Side-chain swaps in a nanobody against a Pseudofrankia VOC domain protein

The target was a VOC domain-containing protein from an unclassified Pseudofrankia. The site lay across several beta strands and their neighbouring loops and helices, mixing hydrophobic and charged side chains.

Target sequence: MQLPKELGDIPVTFTHFCYLTRDLEHSTASLRALGVRDLERVDFGMGVYVIAELPNGAGMAGEASPGALRIELLSPTSEGNIYSDHLARYGPGLHHIGILVPDFDQYLEAFTKAGCEIVFDMQREALVAAADSVDGASKDAFLENHPTYKMCYLDCSAVGFPTIEMVSL

Starting nanobody (VHH), 118 residues: QVQLVESGGGLVRPGGSLRLSCAASGSTLIFDFMGWYRQAPGKQRELVARITLDGYTDYADSVKGRFTISRDNAKNAVYLQMNSLKPEDTAVYYCNAGFAPPGLIDYWGQGTQVTVSS

All structures and binding outcomes here were computed predictions, with no affinity measurements behind them. Numbering runs sequentially along each chain rather than by an antibody scheme. Each mutant was built from, and compared with, the baseline, meaning the best design so far. Swapped residues always belong to the binder, and the partners they touch belong to the target.

1. The first mutant, p.Gly103Pro/p.Ile105Leu, altered CDR3, where Gly103 had no steady partner and Ile105 touched the target's Val42. It was predicted to be strongly beneficial and became the baseline. Leu105 kept Val42, while Pro103 met Val42, Phe44, Ala130 and Ala131. Proline may have stiffened the loop and covered this hydrophobic patch, although neither swap was tested alone.

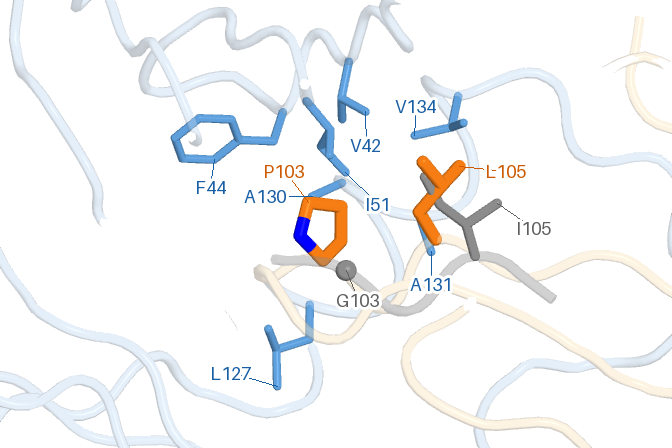
p.Gly103Pro/p.Ile105Leu near target Val42, Phe44 and Ala130, with old side chains gray, new ones orange and target residues blue. Each close-up shows one of several predicted models, with close polar atoms joined by dashes; the description keeps to bonds found in a majority of the models.

2. In p.Phe99Thr/p.Ala100His, also in CDR3, the old Phe99 lay against target Ile51 and Arg70, and Ala100 against Thr15. The pair was predicted to be deleterious. His100 kept Thr15, reached His16 and Val167 and hydrogen-bonded to Glu165, but Thr99 held nothing steadily. Losing the aromatic ring perhaps outweighed the histidine's gains.

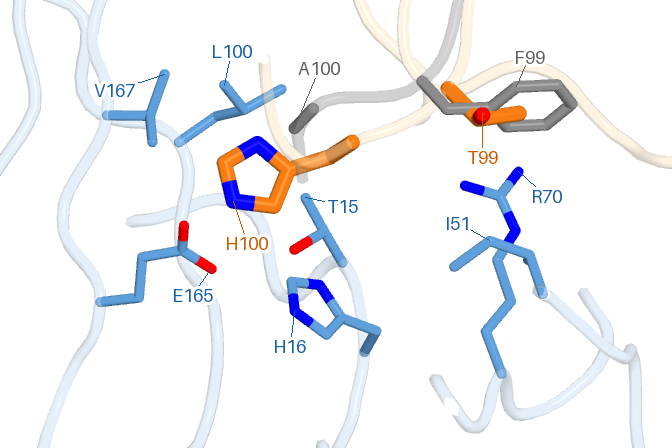
p.Phe99Thr/p.Ala100His beside target Thr15, Ile51, Arg70 and Glu165.

3. The mutant p.Phe99Pro/p.Tyr107Val replaced the same ring, along with a CDR3 tyrosine that hydrogen-bonded to target Glu40. The prediction was deleterious. Neither new residue found a lasting partner, and the binder shifted. Both side chains were probably too short to reach the old partners.

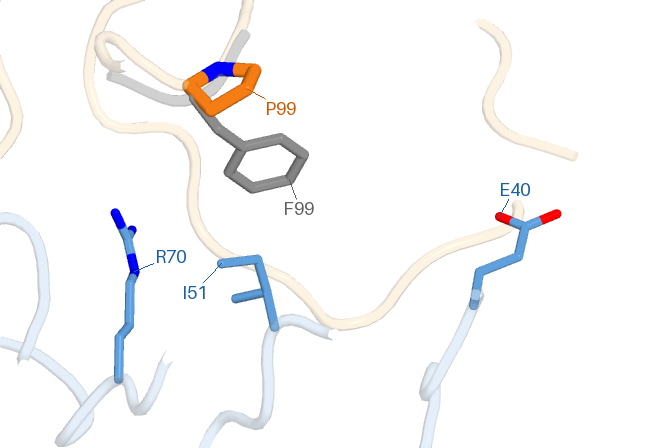
p.Phe99Pro with target Glu40, Ile51 and Arg70.

4. Before p.Leu29Tyr/p.Pro103Ile, Leu29 in CDR1 touched target Asp38, Glu40, Ile51 and Glu53, and Pro103 covered the Val42 patch. This mutant was predicted to be strongly deleterious. It could not be placed reliably on the target, so no contacts could explain the loss.

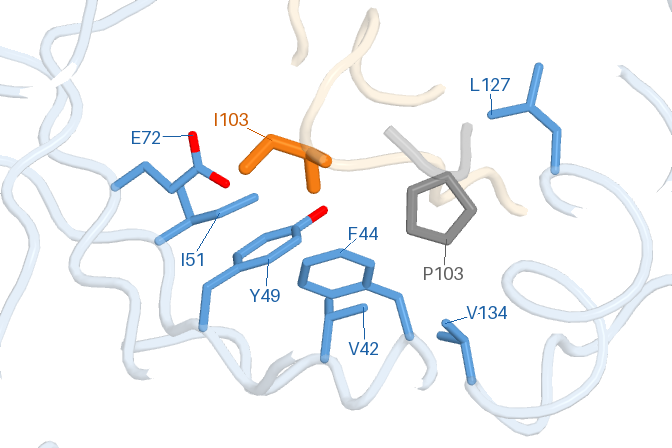
p.Pro103Ile overlaid on the baseline pose, near target Val42, Phe44 and Tyr49.

5. For p.Tyr56Arg/p.Tyr107Leu, the old contacts ran from Tyr56 in CDR2 to the target's Pro102, and from Tyr107 to Glu40. The predicted effect was neutral, and the baseline stayed. Arg56 kept its partner and Leu107 had none, while in a shifted pose CDR1 gained hydrogen bonds to target Arg37 and Glu53. Either both tyrosines were dispensable or those bonds compensated.

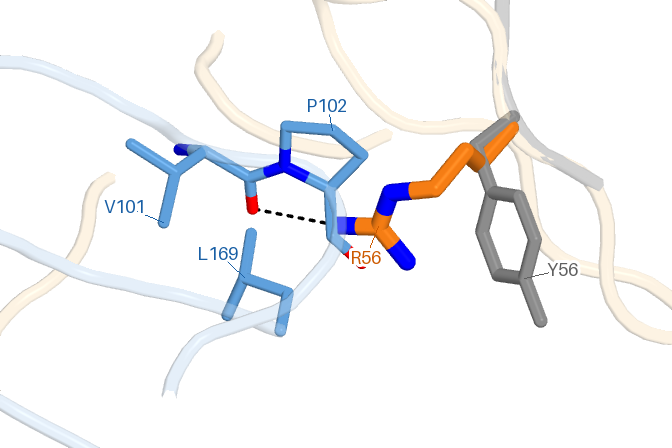
p.Tyr56Arg near target Val101, Pro102 and Leu169, with the old binder overlaid on the new pose.

6. The swaps p.Asp32Asn/p.Pro103Phe involved Asp32 in CDR1, which touched target Thr15 and formed a salt bridge with Arg70, and Pro103 on its hydrophobic patch. They were predicted to be strongly deleterious, leaving no dependable binding pose. Asparagine resembles aspartate in shape but lacks its charge, so the lost salt bridge was a plausible cause.

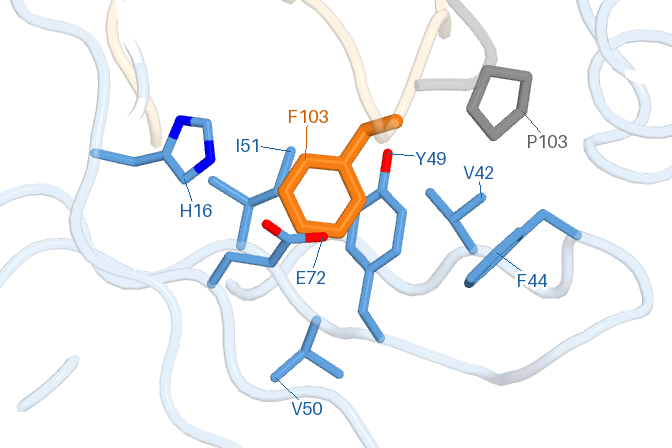
p.Pro103Phe overlaid on the baseline pose, near target Val42, Phe44 and Tyr49.

7. In p.Asp54Ser/p.Pro101Ser, Asp54 in CDR2 had rested on target Thr13, while Pro101 in CDR3 had touched His16, Tyr49 and Glu72, with a backbone hydrogen bond to Tyr49. Predicted to be beneficial, this mutant became the baseline. The pose moved, and Ser54 hydrogen-bonded to Thr13 and touched Pro11. Ser101 bonded to Glu165 and made backbone hydrogen bonds with Thr15, His16 and Arg70. Small hydroxyl side chains seemed to suit these polar strand residues, though the credit could not be divided.

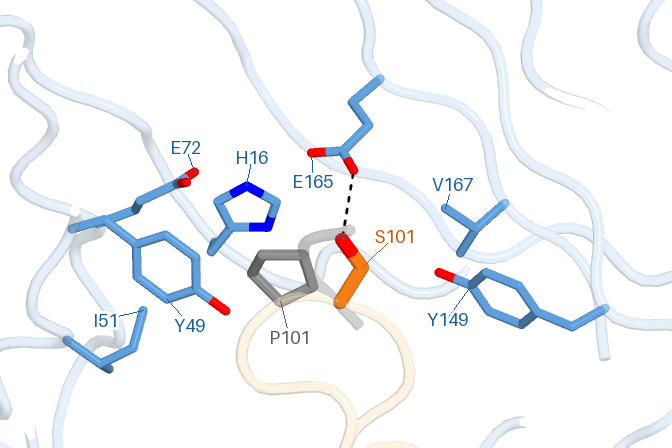
p.Pro101Ser among target His16, Tyr49, Glu165 and Val167.

8. The mutant p.Arg50Val/p.Asn96Phe changed Arg50 in CDR2, which leaned on target Leu169, and Asn96 in CDR3, which only grazed His146. A strongly deleterious effect was predicted. Val50 scarcely reached Leu169, Phe96 found no partner, and the shifted binder's Phe33 lost target Phe142 and His146. Valine may have been too short, or the new ring may have disturbed the binder itself.

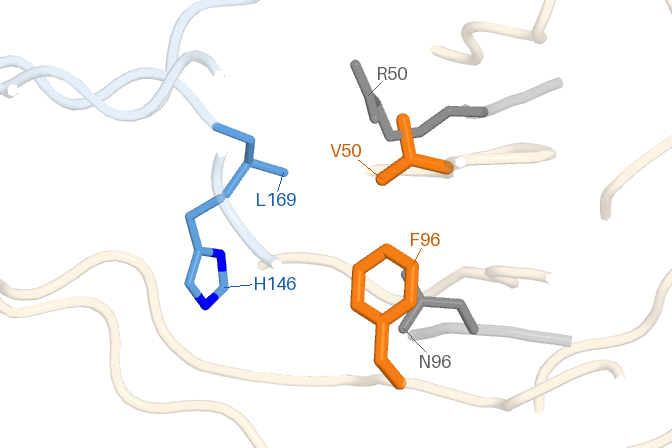
p.Arg50Val/p.Asn96Phe with target His146 and Leu169.

9. With p.Thr28Asp/p.Ser54Arg, a CDR1 threonine that brushed target Arg37 and Glu53 was exchanged together with the serine bonded to Thr13. The result was predicted to be strongly deleterious. In a shifted pose, Asp28 gained a salt bridge to Arg37 but sat close to the like-charged Asp38, and Arg54 touched Thr13 without bonding. Repulsion and lost hydrogen bonds may have outweighed the new ion pair.

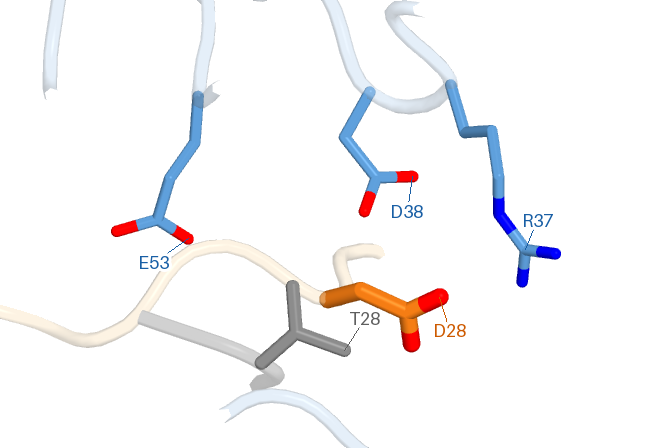
p.Thr28Asp beside target Arg37, Asp38 and Glu53.

10. Both swaps in p.Ile30Val/p.Phe33Lys fell in CDR1, where Ile30 touched target Pro66 and Phe33 touched Phe142, His146 and Leu169. The mutant was predicted to be strongly deleterious, and its placement was uncertain. A charged lysine would plausibly fit poorly among those largely hydrophobic partners, though shortening Ile30 may have contributed.

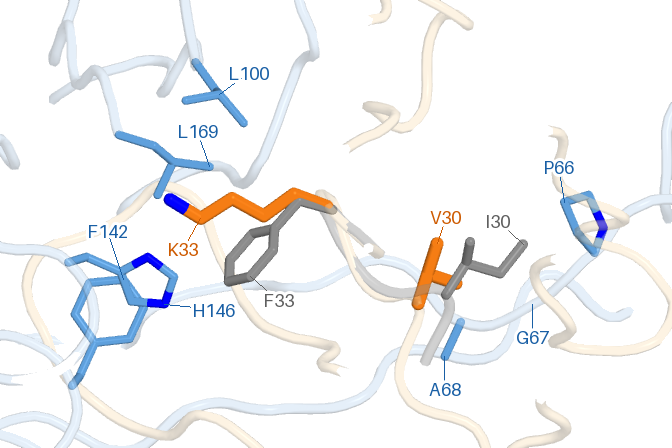
p.Ile30Val/p.Phe33Lys overlaid on the baseline pose, near target Pro66, Phe142, His146 and Leu169.

11. Ahead of p.Leu29Met/p.Arg50Trp, Leu29 contacted target Glu53 and Arg70, and Arg50 contacted Leu169. The prediction came out neutral, so the baseline stood. Met29 lay along Ile51, Ala52 and Glu53, and Trp50 retained Leu169. This suggested that reach mattered more than charge at binder position 50.

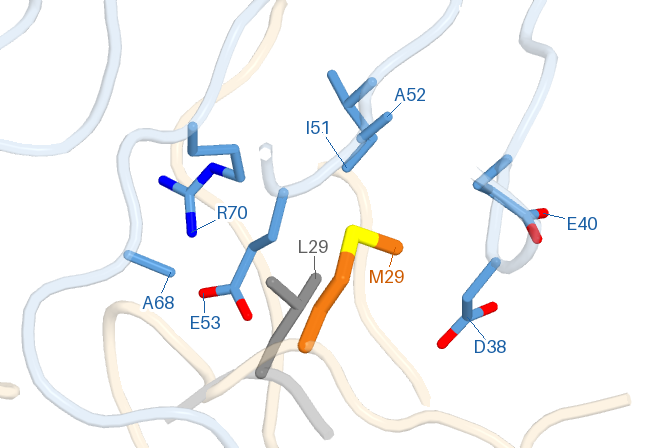
p.Leu29Met near target Ile51, Ala52, Glu53 and Arg70.

12. The mutant p.Asp32Thr/p.Ser54Trp replaced the binder's salt-bridge partner for target Arg70 and its serine bonded to Thr13. It was predicted to be strongly deleterious. The pose shifted, Thr32 hardly met Arg70, and Trp54 spread over Thr13, Thr15 and Leu100 without hydrogen bonding. Extra surface apparently could not replace the lost polar pairings.

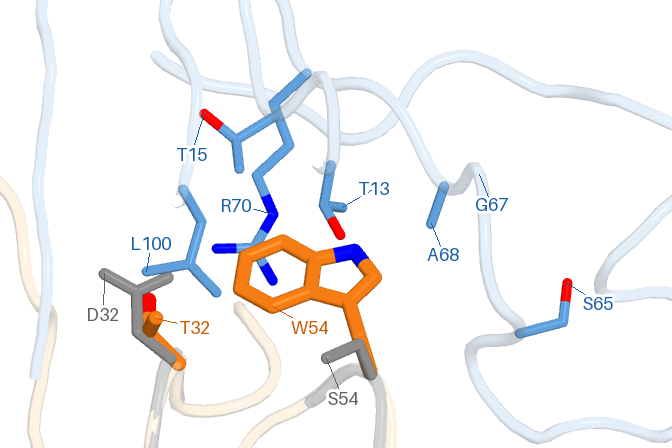
p.Asp32Thr/p.Ser54Trp near target Thr13, Thr15 and Arg70, with the old binder overlaid on the new pose.

13. At the sites of p.Phe99Tyr/p.Pro102Gly, Phe99 now only skimmed target Arg70 and Phe142. The binder's Pro102 touched His16, Tyr49, Ile51 and Glu72 and made a backbone hydrogen bond with Arg70. A neutral effect was predicted, and the swaps were not kept. After a shift, Tyr99 lay against Ile51 and Arg70, and the Gly102 backbone bonded to Tyr149 and Glu165. Keeping a ring and finding new bonds may have offset the lost proline packing.

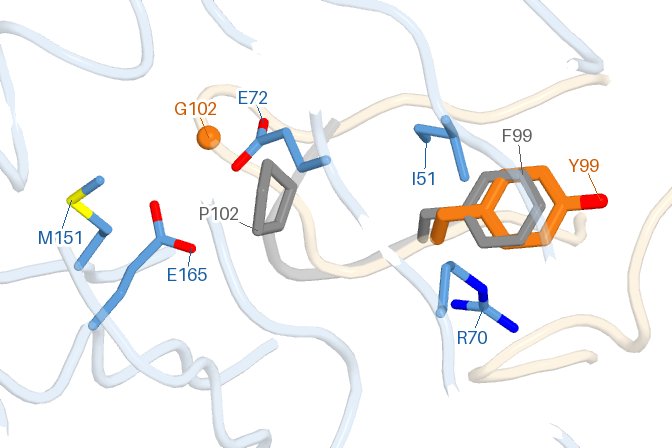
p.Phe99Tyr/p.Pro102Gly near target Ile51, Arg70 and Glu165, with the old binder overlaid on the new pose.

14. In p.Asp32Phe/p.Pro102Val, the old aspartate paired with target Arg70, and the old proline sat among His16, Tyr49, Ile51 and Glu72. The combination was predicted to be strongly deleterious, with no trustworthy pose. Removal of the acid was again a suspect, though valine's share was unknown.

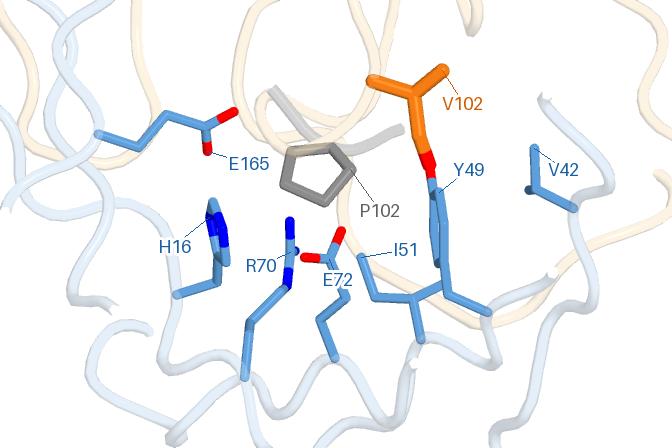
p.Pro102Val among target His16, Tyr49, Ile51 and Glu72.

15. The swaps p.Asp32Tyr/p.Phe33His changed neighbours that held target Thr15 and Arg70, and Phe142, His146 and Leu169, respectively. Here too the prediction was strongly deleterious, and no credible arrangement emerged. Four different replacements of Asp32 had now accompanied large losses, which implicated its charge, although each came with a second swap.

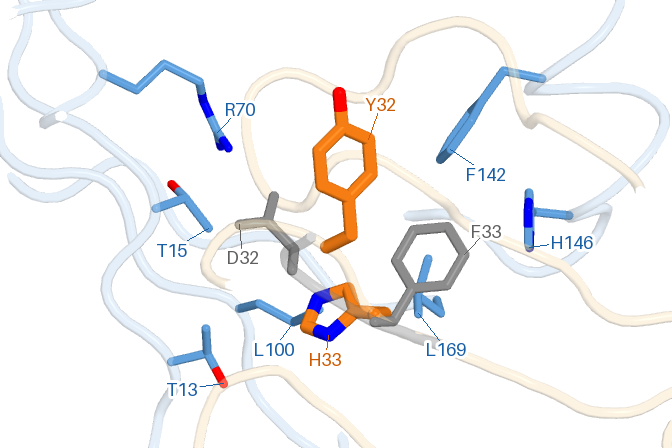
p.Asp32Tyr/p.Phe33His overlaid on the baseline pose, near target Thr15, Arg70, Phe142 and Leu169.

16. Before p.Tyr56Glu/p.Pro103Phe, Tyr56 touched the target's Ile10 and Pro102, while Pro103 by now made only glancing contact with Tyr49 and Ile51. The mutant was predicted to be neutral and was set aside. In a shifted pose, Glu56 kept target Pro102, and Phe103 nestled among Phe44, Met122, Leu127, Ala130, Ala131 and Phe142. This patch could therefore accept a ring, pointing toward p.Asp32Asn as the trouble in mutant 6, although the baselines differed.

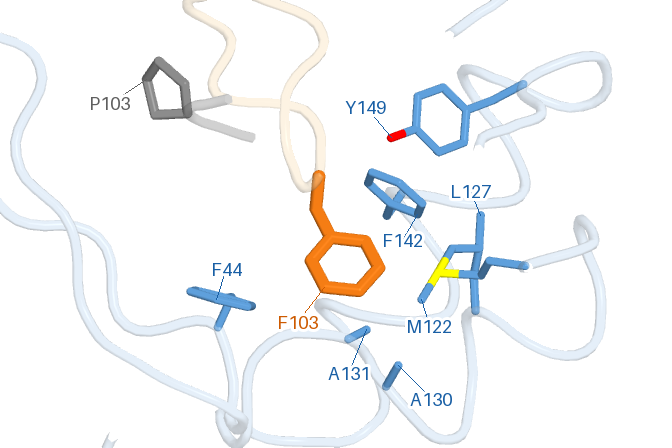
p.Pro103Phe near target Phe44, Met122, Leu127 and Phe142, with the old binder overlaid on the new pose.

17. In p.Leu29Phe/p.Asp106Glu, Leu29 had touched target Glu53 and Arg70, and Asp106 in CDR3 had touched Phe142 and hydrogen-bonded to His146. The pair was predicted to be beneficial and became the baseline. With the pose shifted, Phe29 spanned Arg37, Asp38, Leu39, Ile51, Ala52 and Glu53, while Glu106 kept the His146 bond and lay against that residue. The broad ring probably covered more surface, but the longer acid may also have helped.

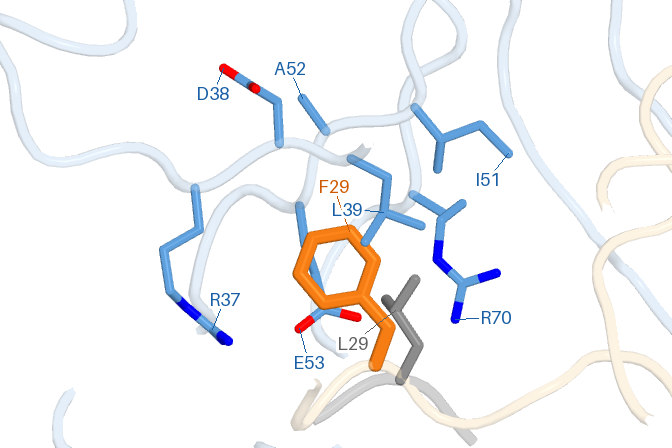
p.Leu29Phe against target Arg37, Leu39, Ile51 and Glu53.

The best design overall was mutant 17, carrying p.Leu29Phe/p.Asp54Ser/p.Pro101Ser/p.Gly103Pro/p.Ile105Leu/p.Asp106Glu. Together these swaps were predicted to be strongly beneficial relative to the start, and the interface was modelled with confidence.

Final sequence: QVQLVESGGGLVRPGGSLRLSCAASGSTFIFDFMGWYRQAPGKQRELVARITLSGYTDYADSVKGRFTISRDNAKNAVYLQMNSLKPEDTAVYYCNAGFASPPLLEYWGQGTQVTVSS

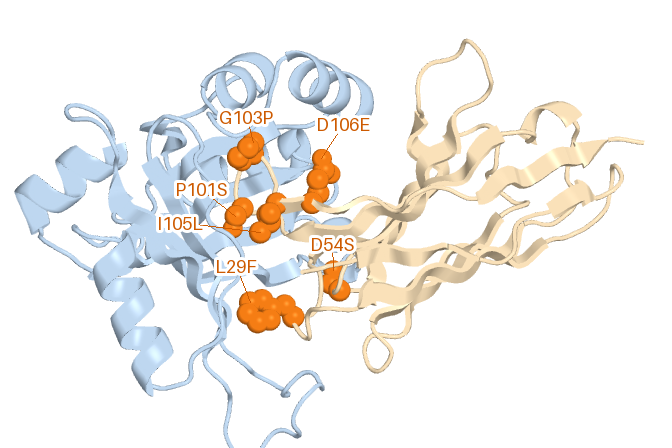
The final complex, with the target pale blue, the binder pale orange and side chains that differ from the start as orange spheres.

The predictions favored a binder with an acid at position 32 facing target Arg70, and a small hydrogen-bonding residue at 54 against Thr13. They favored phenylalanine at 29 and an aromatic ring at 99, both near target Leu39 and Ile51, with phenylalanine at 33 and a large side chain at 50 against Leu169. In CDR3, the preferred set was Ser101 and Pro102, finally bonded to target Tyr49 through backbone hydrogen bonds, Pro103 by Leu127, Leu105 by Val42 and Glu106 by His146. Binder position 56 appeared tolerant.

The predictions argued against removing the charge at binder position 32, enlarging 54, shrinking 50 or 99, putting polar residues at 33, or placing an acid at 28 beside target Asp38. Because every swap came in a pair, each of these preferences remained an inference.